Substitutions in a minibinder against a class I SAM-dependent methyltransferase

The target was a class I SAM-dependent methyltransferase from a Pseudovibrio species.

Target sequence: MQRELKNGGSRKTNNNYGLSMNCLSKASRDFISFASQLDKPSIDMGCAYGVATRPLLDRGKTVFACDLSPNHLQSLREETPPRLSPFLRTQAGCFPQDFEFEDGSIGAIHCSLLFHFLTGEQVMDGLAKFRRWLCDEGRLFINVGTPKNPYLGNFPAEYEKRKGTMKWPGEISGEELSRFVLPEFIEWMGHNTMFRFVHRFDKDILSRALTSSGFHINELYAYTLEVNGKLHEFMGDENHLSAVASIR

Starting binder sequence: GIYVSSDMKMMLLYMVFMGKKANESIEFVKDMIEILENIDIDDFDDDEKELHESILEKLYKELKKKQ

Here is the predicted structure of the unmutated complex.
Amino acid sequence: MQRELKNGGSRKTNNNYGLSMNCLSKASRDFISFASQLDKPSIDMGCAYGVATRPLLDRGKTVFACDLSPNHLQSLREETPPRLSPFLRTQAGCFPQDFEFEDGSIGAIHCSLLFHFLTGEQVMDGLAKFRRWLCDEGRLFINVGTPKNPYLGNFPAEYEKRKGTMKWPGEISGEELSRFVLPEFIEWMGHNTMFRFVHRFDKDILSRALTSSGFHINELYAYTLEVNGKLHEFMGDENHLSAVASIR
Amino acid sequence: GIYVSSDMKMMLLYMVFMGKKANESIEFVKDMIEILENIDIDDFDDDEKELHESILEKLYKELKKKQ
């Protein structure tokens, strides 16, 4: 374990197989491109091991790398060359309540696959913070999941039913979501689902959240997540959603 | 290290399941093995780690069958 962890850590860093820039969504790549042209710092909220942070550090751009896991941030710090350390600002905490930045001080915010863990109330609180933190020319780049995961059976139909009566039709407990997992898939796995709380969105719901928070939506599109740079037909269609939003 | 959300874990598992049912190519099996061998499992709970190992075992068996 110790030998494998040391070698795995070094190999994972040097051999981040298929998960470099080519594995980032278009919105995440656009975040990097946009933030690379700014003097103001950027936020990578929910940064994990910093796949979207690291390219900005390499370009000499200051990034607040924020994540729930101190271990993720420690790995990012350890793997950052000392000459780039002044550009990296790490902070561990629970979004949105544990983070605060000066109003108007941030040029770009990346928020990829974080809303999955938030209630509708937390989503709105977080968007209000993003709105205040961004400067007038700033942009927000978001990726979220949709209900169209192929292993969830009839959940897309349940989601549409929920839209008729619920403000957050995609806010569902892991236990409730597990009911929709295809029985044949569960049998193949040999055990119960491992879902935690999961929040899923469609264009209407994400658009409503953004516009009611004072954002102008520049881009809003669905896509299918590629694995290892490849698109596989049985991954389904439109299982992810991206938005790019600005103050104006 | 690759952070894998619960959705991504389930998607990867589903790809393996569907690839098996579809009798996918030896290249697909190799791709899946390579992905699963290289994801960071440090933050997986015991059930997730056991499942990850079980899936790799199934893939290795499938690779042998396809040569």

All structures and effects on binding were computed rather than measured, and are at best plausible estimates.

1. The first candidate had phenylalanine in place of Ile2, a binder loop residue that rested against the target's Leu19. Predicted affinity turned out about the same, and the starting design remained the current lead. The new ring found no lasting partner, and the binder shifted, moving its Tyr3 from target Ala48 and Tyr49 to Phe117. The Leu19 contact therefore seemed dispensable.

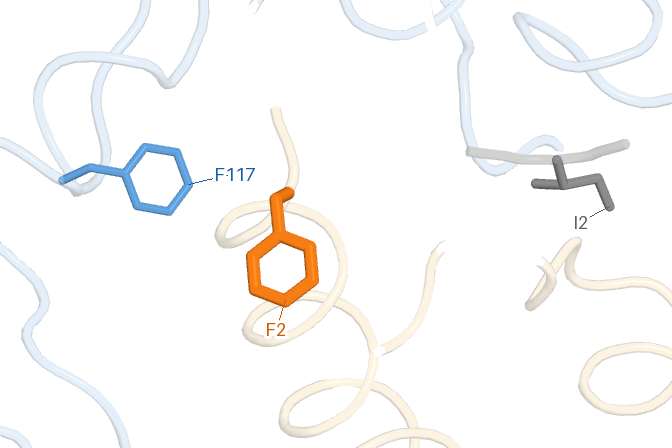
Phenylalanine (orange) in place of Ile2 (gray), with target Phe117 (blue) and the old binder laid onto the new pose. Here and below, any dashes link polar atoms that lie close in one sampled model; the text follows the consensus of the predictions, so the two can differ.

2. Lysine was put in place of Phe28, which lay in the binder's second helix against target His232 and Phe234. For modelled binding, the substitution was of little consequence and was not kept. The binder moved, and the lysine formed a salt bridge with target Glu233, which may have made up for the lost aromatic packing.

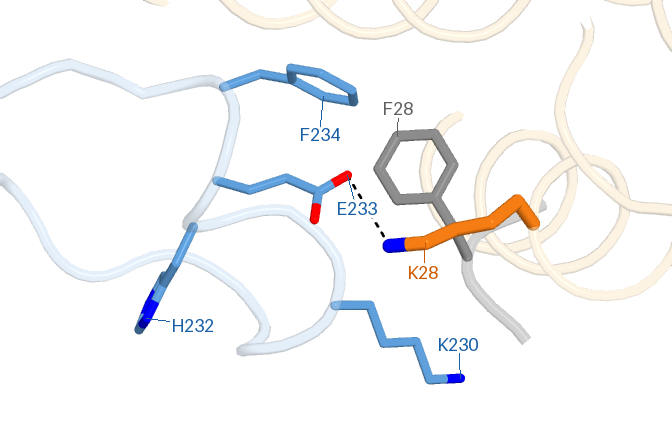
Lysine in place of Phe28, with target Lys230, His232, Glu233 and Phe234.

3. This candidate combined glutamate in place of Phe17, in the first helix, with valine in place of Leu51, in the third. The phenylalanine had touched target Glu184, Phe185 and Trp188, and the leucine target Met189 and Met194. Predicted binding deteriorated versus the current lead. No reliable complex emerged. Either a negative charge beside Glu184 or a shorter side chain against the methionines could have been responsible.

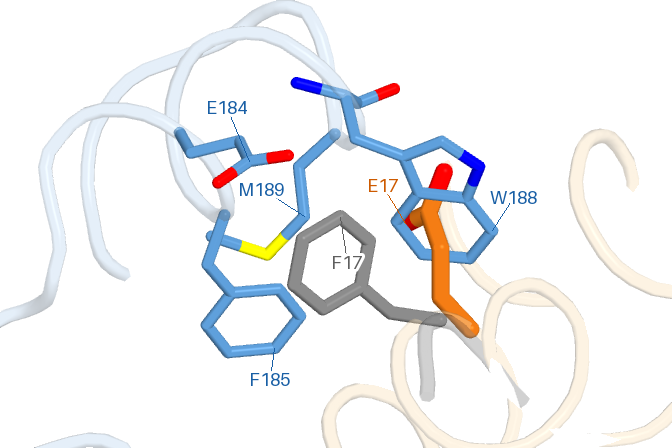
Glutamate in place of Phe17, overlaid on the earlier pose, with target Glu184, Phe185, Trp188 and Met189.

4. Isoleucine in place of Phe17 changed only the residue facing target Glu184, Phe185 and Trp188. The computed advantage went to the current lead. The candidate's placement was uncertain, but the result suggested that hydrophobicity alone was insufficient: a branched aliphatic group probably could not match a flat ring against two aromatic neighbours.

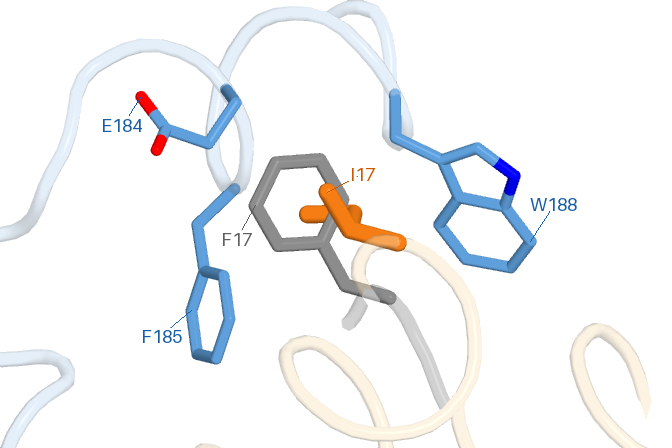
Isoleucine in place of Phe17, with target Glu184, Phe185 and Trp188.

5. Threonine in place of Tyr14 was paired with glutamate in place of Phe28. The tyrosine, in the first helix, had nestled among target Pro150, Tyr151, Leu182 and Phe185, while the phenylalanine met target His232 and Phe234. Compared with the current lead, this candidate showed a predicted loss of affinity. It had no well-defined position on the target. Lost aromatic packing was a likely cause, though the two effects could not be separated.

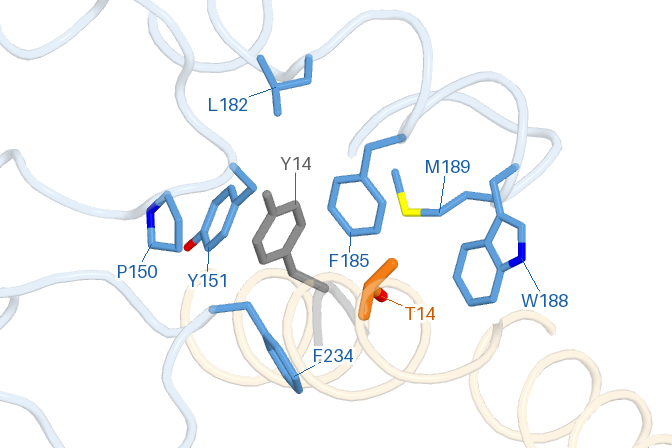
Threonine in place of Tyr14, overlaid on the earlier pose, with target Pro150, Tyr151, Leu182 and Phe185.

6. Valine was tried in place of Asp31, a second-helix residue that formed a salt bridge with target Lys230. The best estimate was that binding stayed about the same, and the aspartate was retained. In a shifted pose, the valine met target Tyr17, while binder Tyr3 left target His72. The salt bridge appeared to be replaceable.

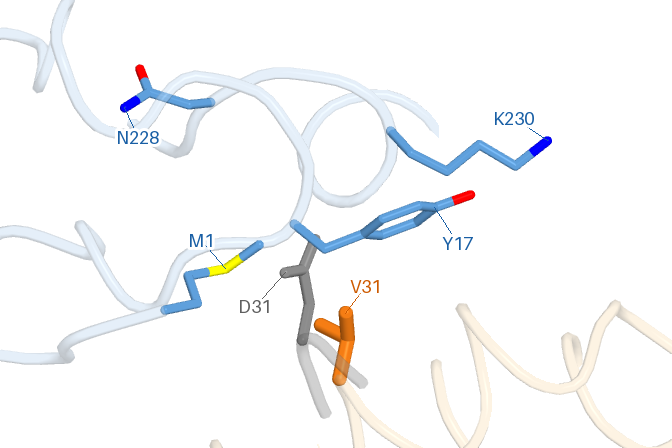
Valine in place of Asp31, with target Tyr17, Asn228 and Lys230.

7. Alanine in place of Leu13 shortened a first-helix side chain that leaned on target Phe185. Predicted affinity turned out much higher, and this candidate became the current lead. Alanine still reached Phe185. Binder Tyr3 exchanged target Tyr49 for Phe117, and binder Asp40 lost its hydrogen bond to Tyr49. These changes hardly explained so large a gain, but leucine may have crowded a spot where a methyl group sufficed, and alanine also favors helices.

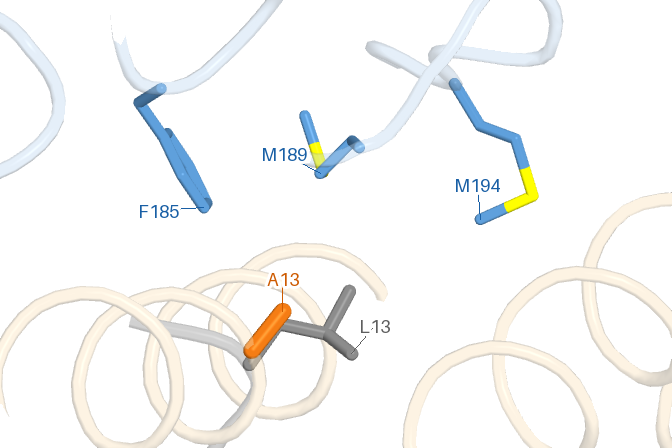
Alanine in place of Leu13, with target Phe185, Met189 and Met194.

8. With Ala13 carried forward in the binder, lysine was put in place of Leu51, which adjoined target Met189 and Met194. For modelled binding, the substitution was very harmful. The complex could not be predicted with confidence. A charged group was presumably costly to strip of water against these nonpolar side chains.

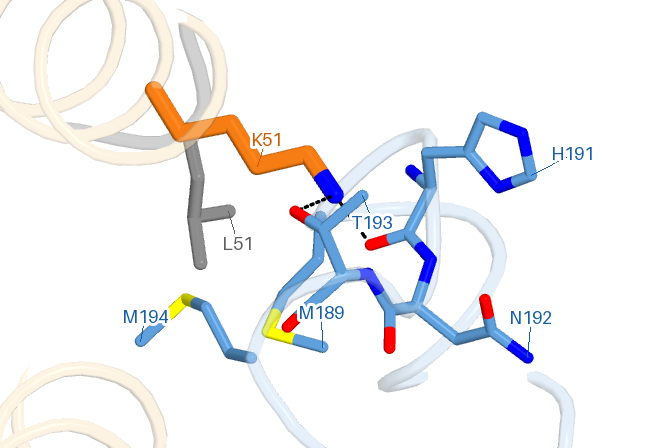
Lysine in place of Leu51, with target Met189, His191, Asn192 and Met194.

9. The next candidate had glutamate in place of Ser54, a third-helix residue that only grazed target Met189. Predicted binding deteriorated sharply versus the current lead. Glutamate made the same marginal contact, and binder Tyr3 parted from target Phe117. The contacts did not account for the size of the loss.

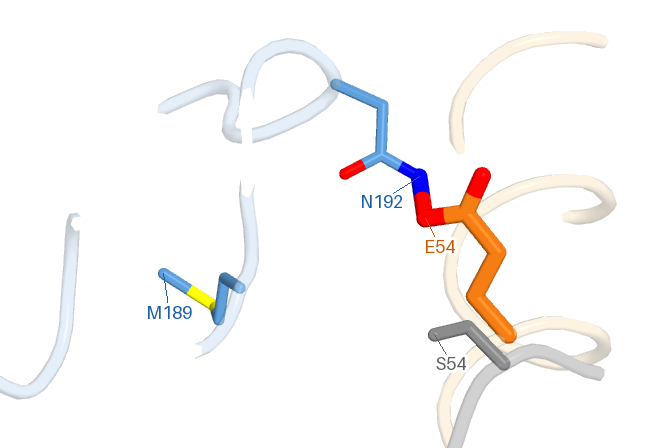
Glutamate in place of Ser54, with target Met189 and Asn192.

10. Methionine was put in place of Phe28, whose partner in the current lead was target Phe234. The computed advantage lay with the current lead by a wide margin. No dependable pose was obtained. Methionine probably offered neither the rigid aromatic face of phenylalanine nor the compensating salt bridge that lysine had made in the starting background.

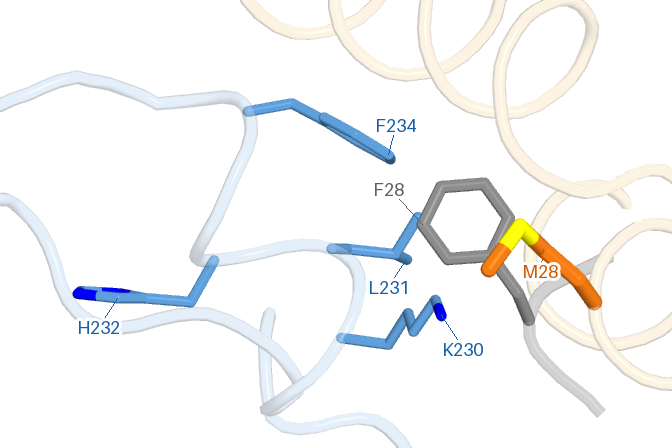
Methionine in place of Phe28, with target Lys230, Leu231, His232 and Phe234.

11. Glutamate in place of Phe28, this time alone, again altered the side chain lying against target Phe234. Relative to the current lead, the candidate showed a large loss of predicted affinity. The glutamate held no consistent contact, and binder Glu24 drew away from target Glu233 and Phe234. Besides lacking the ring, an acid may have been repelled by Glu233, with which lysine had paired.

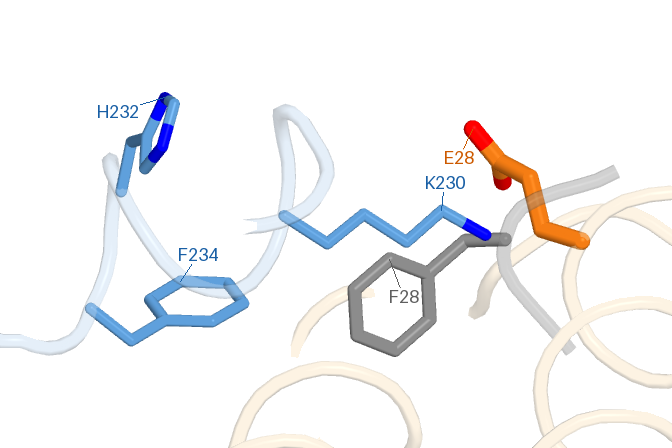
Glutamate in place of Phe28, with target Lys230, His232 and Phe234.

12. Histidine was introduced in place of both Phe17, which contacted target Glu184, Phe185 and Trp188, and Ser54, which brushed target Met189. The expectation was that the pair greatly weakened binding. The binder's position was unresolved. A smaller, more polar ring may have served poorly at position 17, but both sites had already proved sensitive, and neither substitution could be singled out.

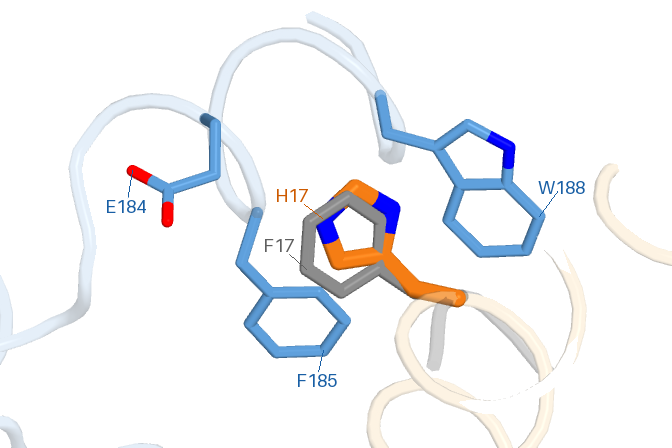
Histidine in place of Phe17, with target Glu184, Phe185 and Trp188.

13. Isoleucine was tried in place of Asn38, a second-helix residue just within reach of target Lys12 and Thr13. Predicted affinity turned out essentially unchanged, so the current lead stood. The binder shifted, and the isoleucine only skimmed target Leu19, probably burying too little surface to matter.

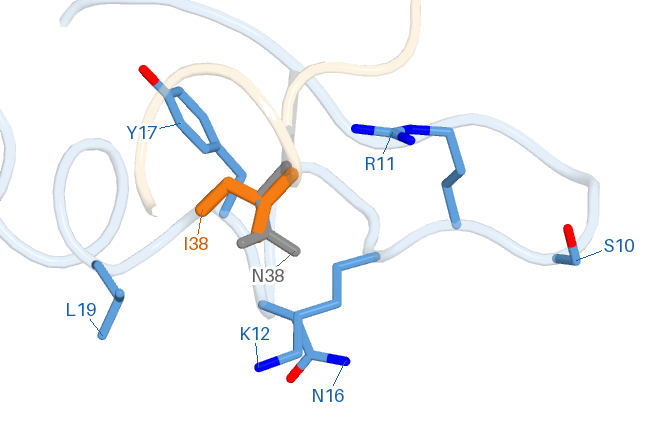
Isoleucine in place of Asn38, with target Lys12, Asn16, Tyr17 and Leu19.

14. Leucine was put in place of Tyr14, the residue set among target Pro150, Tyr151, Leu182 and Phe185. For computed binding, this was severely detrimental. No trustworthy arrangement of the two proteins was found. Proline and aromatic side chains pack well against flat rings, so the site plausibly needed a shape that leucine could not supply.

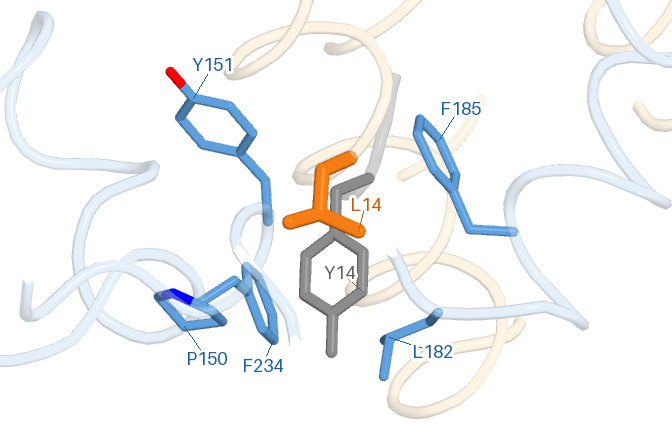
Leucine in place of Tyr14, with target Pro150, Tyr151, Leu182 and Phe185.

15. This candidate carried isoleucine in place of Leu12 and aspartate in place of Gly19, first-helix residues that lightly touched target Val227 and Phe234, respectively. Modelled binding declined versus the current lead. In an altered pose, the isoleucine reached target Met21 and the aspartate had no stable partner. Binder Asp7 gained packing with target Val198, and binder Asp40 formed hydrogen bonds with target Tyr49 and Asn71. However, binder Glu24 and Phe28 left target Phe234, and binder Glu48 left target Met194. These losses may have outweighed the gains, whichever substitution caused them.

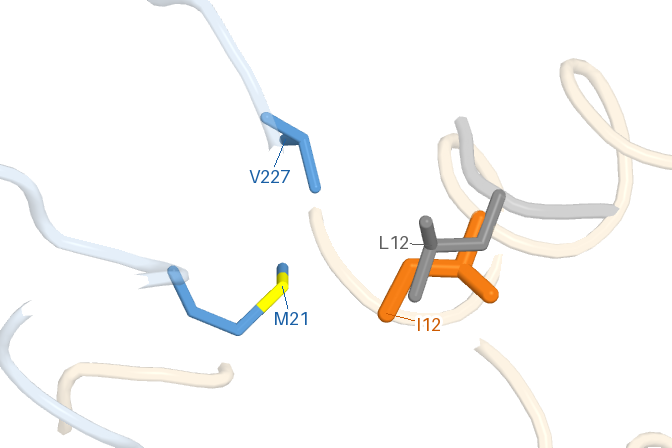
Isoleucine in place of Leu12, with target Met21 and Val227.

16. Aspartate in place of Ser5, a loop residue without a regular target contact, accompanied isoleucine in place of Met15, which met target His232 and Met235 from the first helix. The predicted advantage went to the candidate, which became the current lead. As the binder repositioned, the isoleucine lay against target Phe234 and Met235, and the aspartate grazed target Leu113 and His116. Binder Tyr3 returned from target Phe117 to Tyr49, to which binder Asp40 again formed a hydrogen bond. Better nonpolar packing or a better-seated loop could have helped, but neither substitution was tested alone.

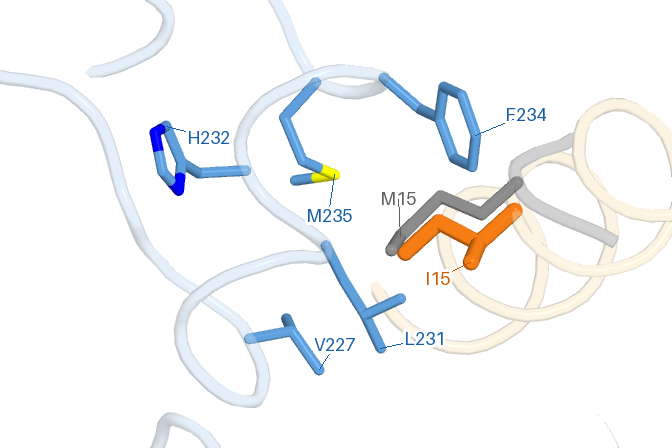
Isoleucine in place of Met15, with target Val227, His232, Phe234 and Met235.

17. On this new background, isoleucine was put in place of Tyr14, which still engaged target Pro150, Tyr151, Leu182 and Phe185. Against the current lead, the candidate showed a steep fall in predicted affinity. Isoleucine kept Tyr151 and Phe185 but missed Pro150 and Leu182. The pose moved, bringing binder Met18 to Pro150 and binder Asp31 to target Lys230, while contacts with target His72 and Arg196 and the hydrogen bond to Tyr49 were lost. Like threonine and leucine, isoleucine apparently lacked the ring's reach.

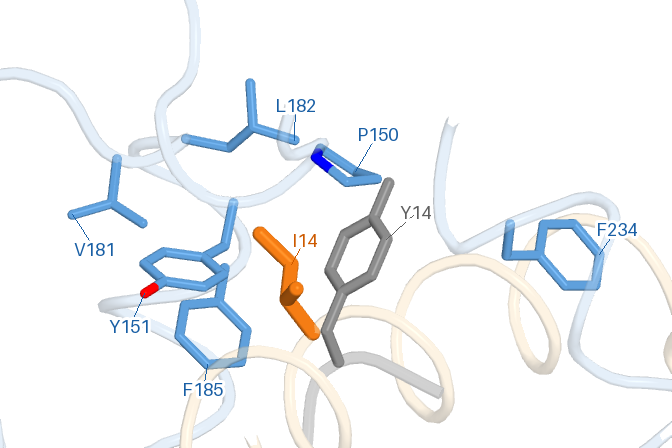
Isoleucine in place of Tyr14, with target Pro150, Tyr151, Leu182 and Phe185.

18. Leucine was tried in place of Lys9, a first-helix residue with no persistent target contact. The prediction was that it strengthened binding, and the substitution was kept. The leucine settled against target Met194, probably extending the hydrophobic interface. With the accompanying shift, binder Asp7 met target Tyr151 and Val198, and binder Asp31 formed a salt bridge with target Lys230. Binder Ser6, Tyr14 and Ile55 gave up contacts with target Arg196, Leu182 and Trp188, respectively.

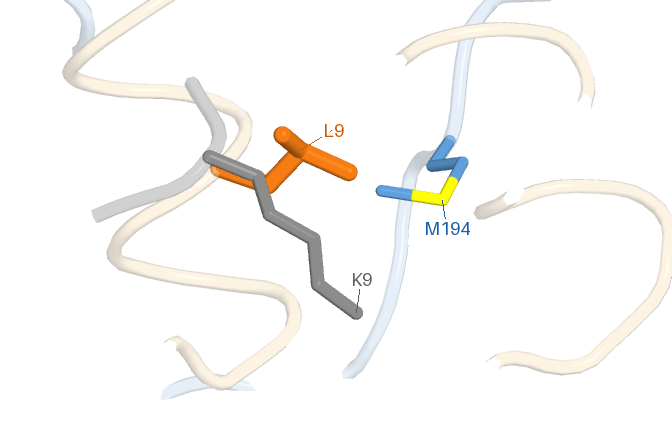
Leucine in place of Lys9, with target Met194.

Candidate 18 was the best overall, with a confidently modelled interface and far better predicted binding than the start. It carried aspartate in place of Ser5, leucine in place of Lys9, alanine in place of Leu13 and isoleucine in place of Met15.

Final binder sequence: GIYVDSDMLMMLAYIVFMGKKANESIEFVKDMIEILENIDIDDFDDDEKELHESILEKLYKELKKKQ

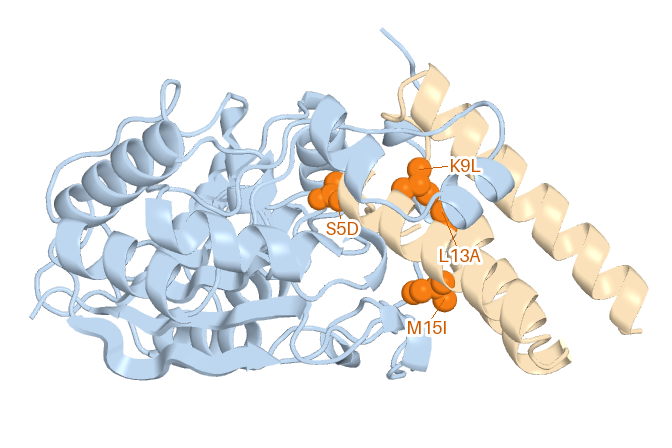
The final complex, with the target pale blue, the binder pale orange and the side chains that differ from the start as orange spheres.

For this target, the predictions favored a largely hydrophobic first helix with aromatic anchors: binder Tyr14 against target Pro150, Tyr151 and Phe185, and binder Phe17 against target Phe185 and Trp188. Around these they favored a small residue at binder position 13, leucines at 9 and 51 beside target Met194, and phenylalanine at 28 against target Phe234, although lysine was tolerated there in the starting design. Binder Asp5 and Ile15 were favored as a pair, and in the final model the aspartate formed a hydrogen bond with target His116. Salt bridges joined binder Asp7 to target Arg200 and binder Lys21 to target Glu184, but their value was not tested.

The substitutions tried at binder positions 2, 31 and 38 made little computed difference. The changes to avoid, according to the predictions, were nonaromatic side chains at 14 or 17, the bulk of leucine at 13, methionine or glutamate at 28, lysine at 51 and glutamate at 54.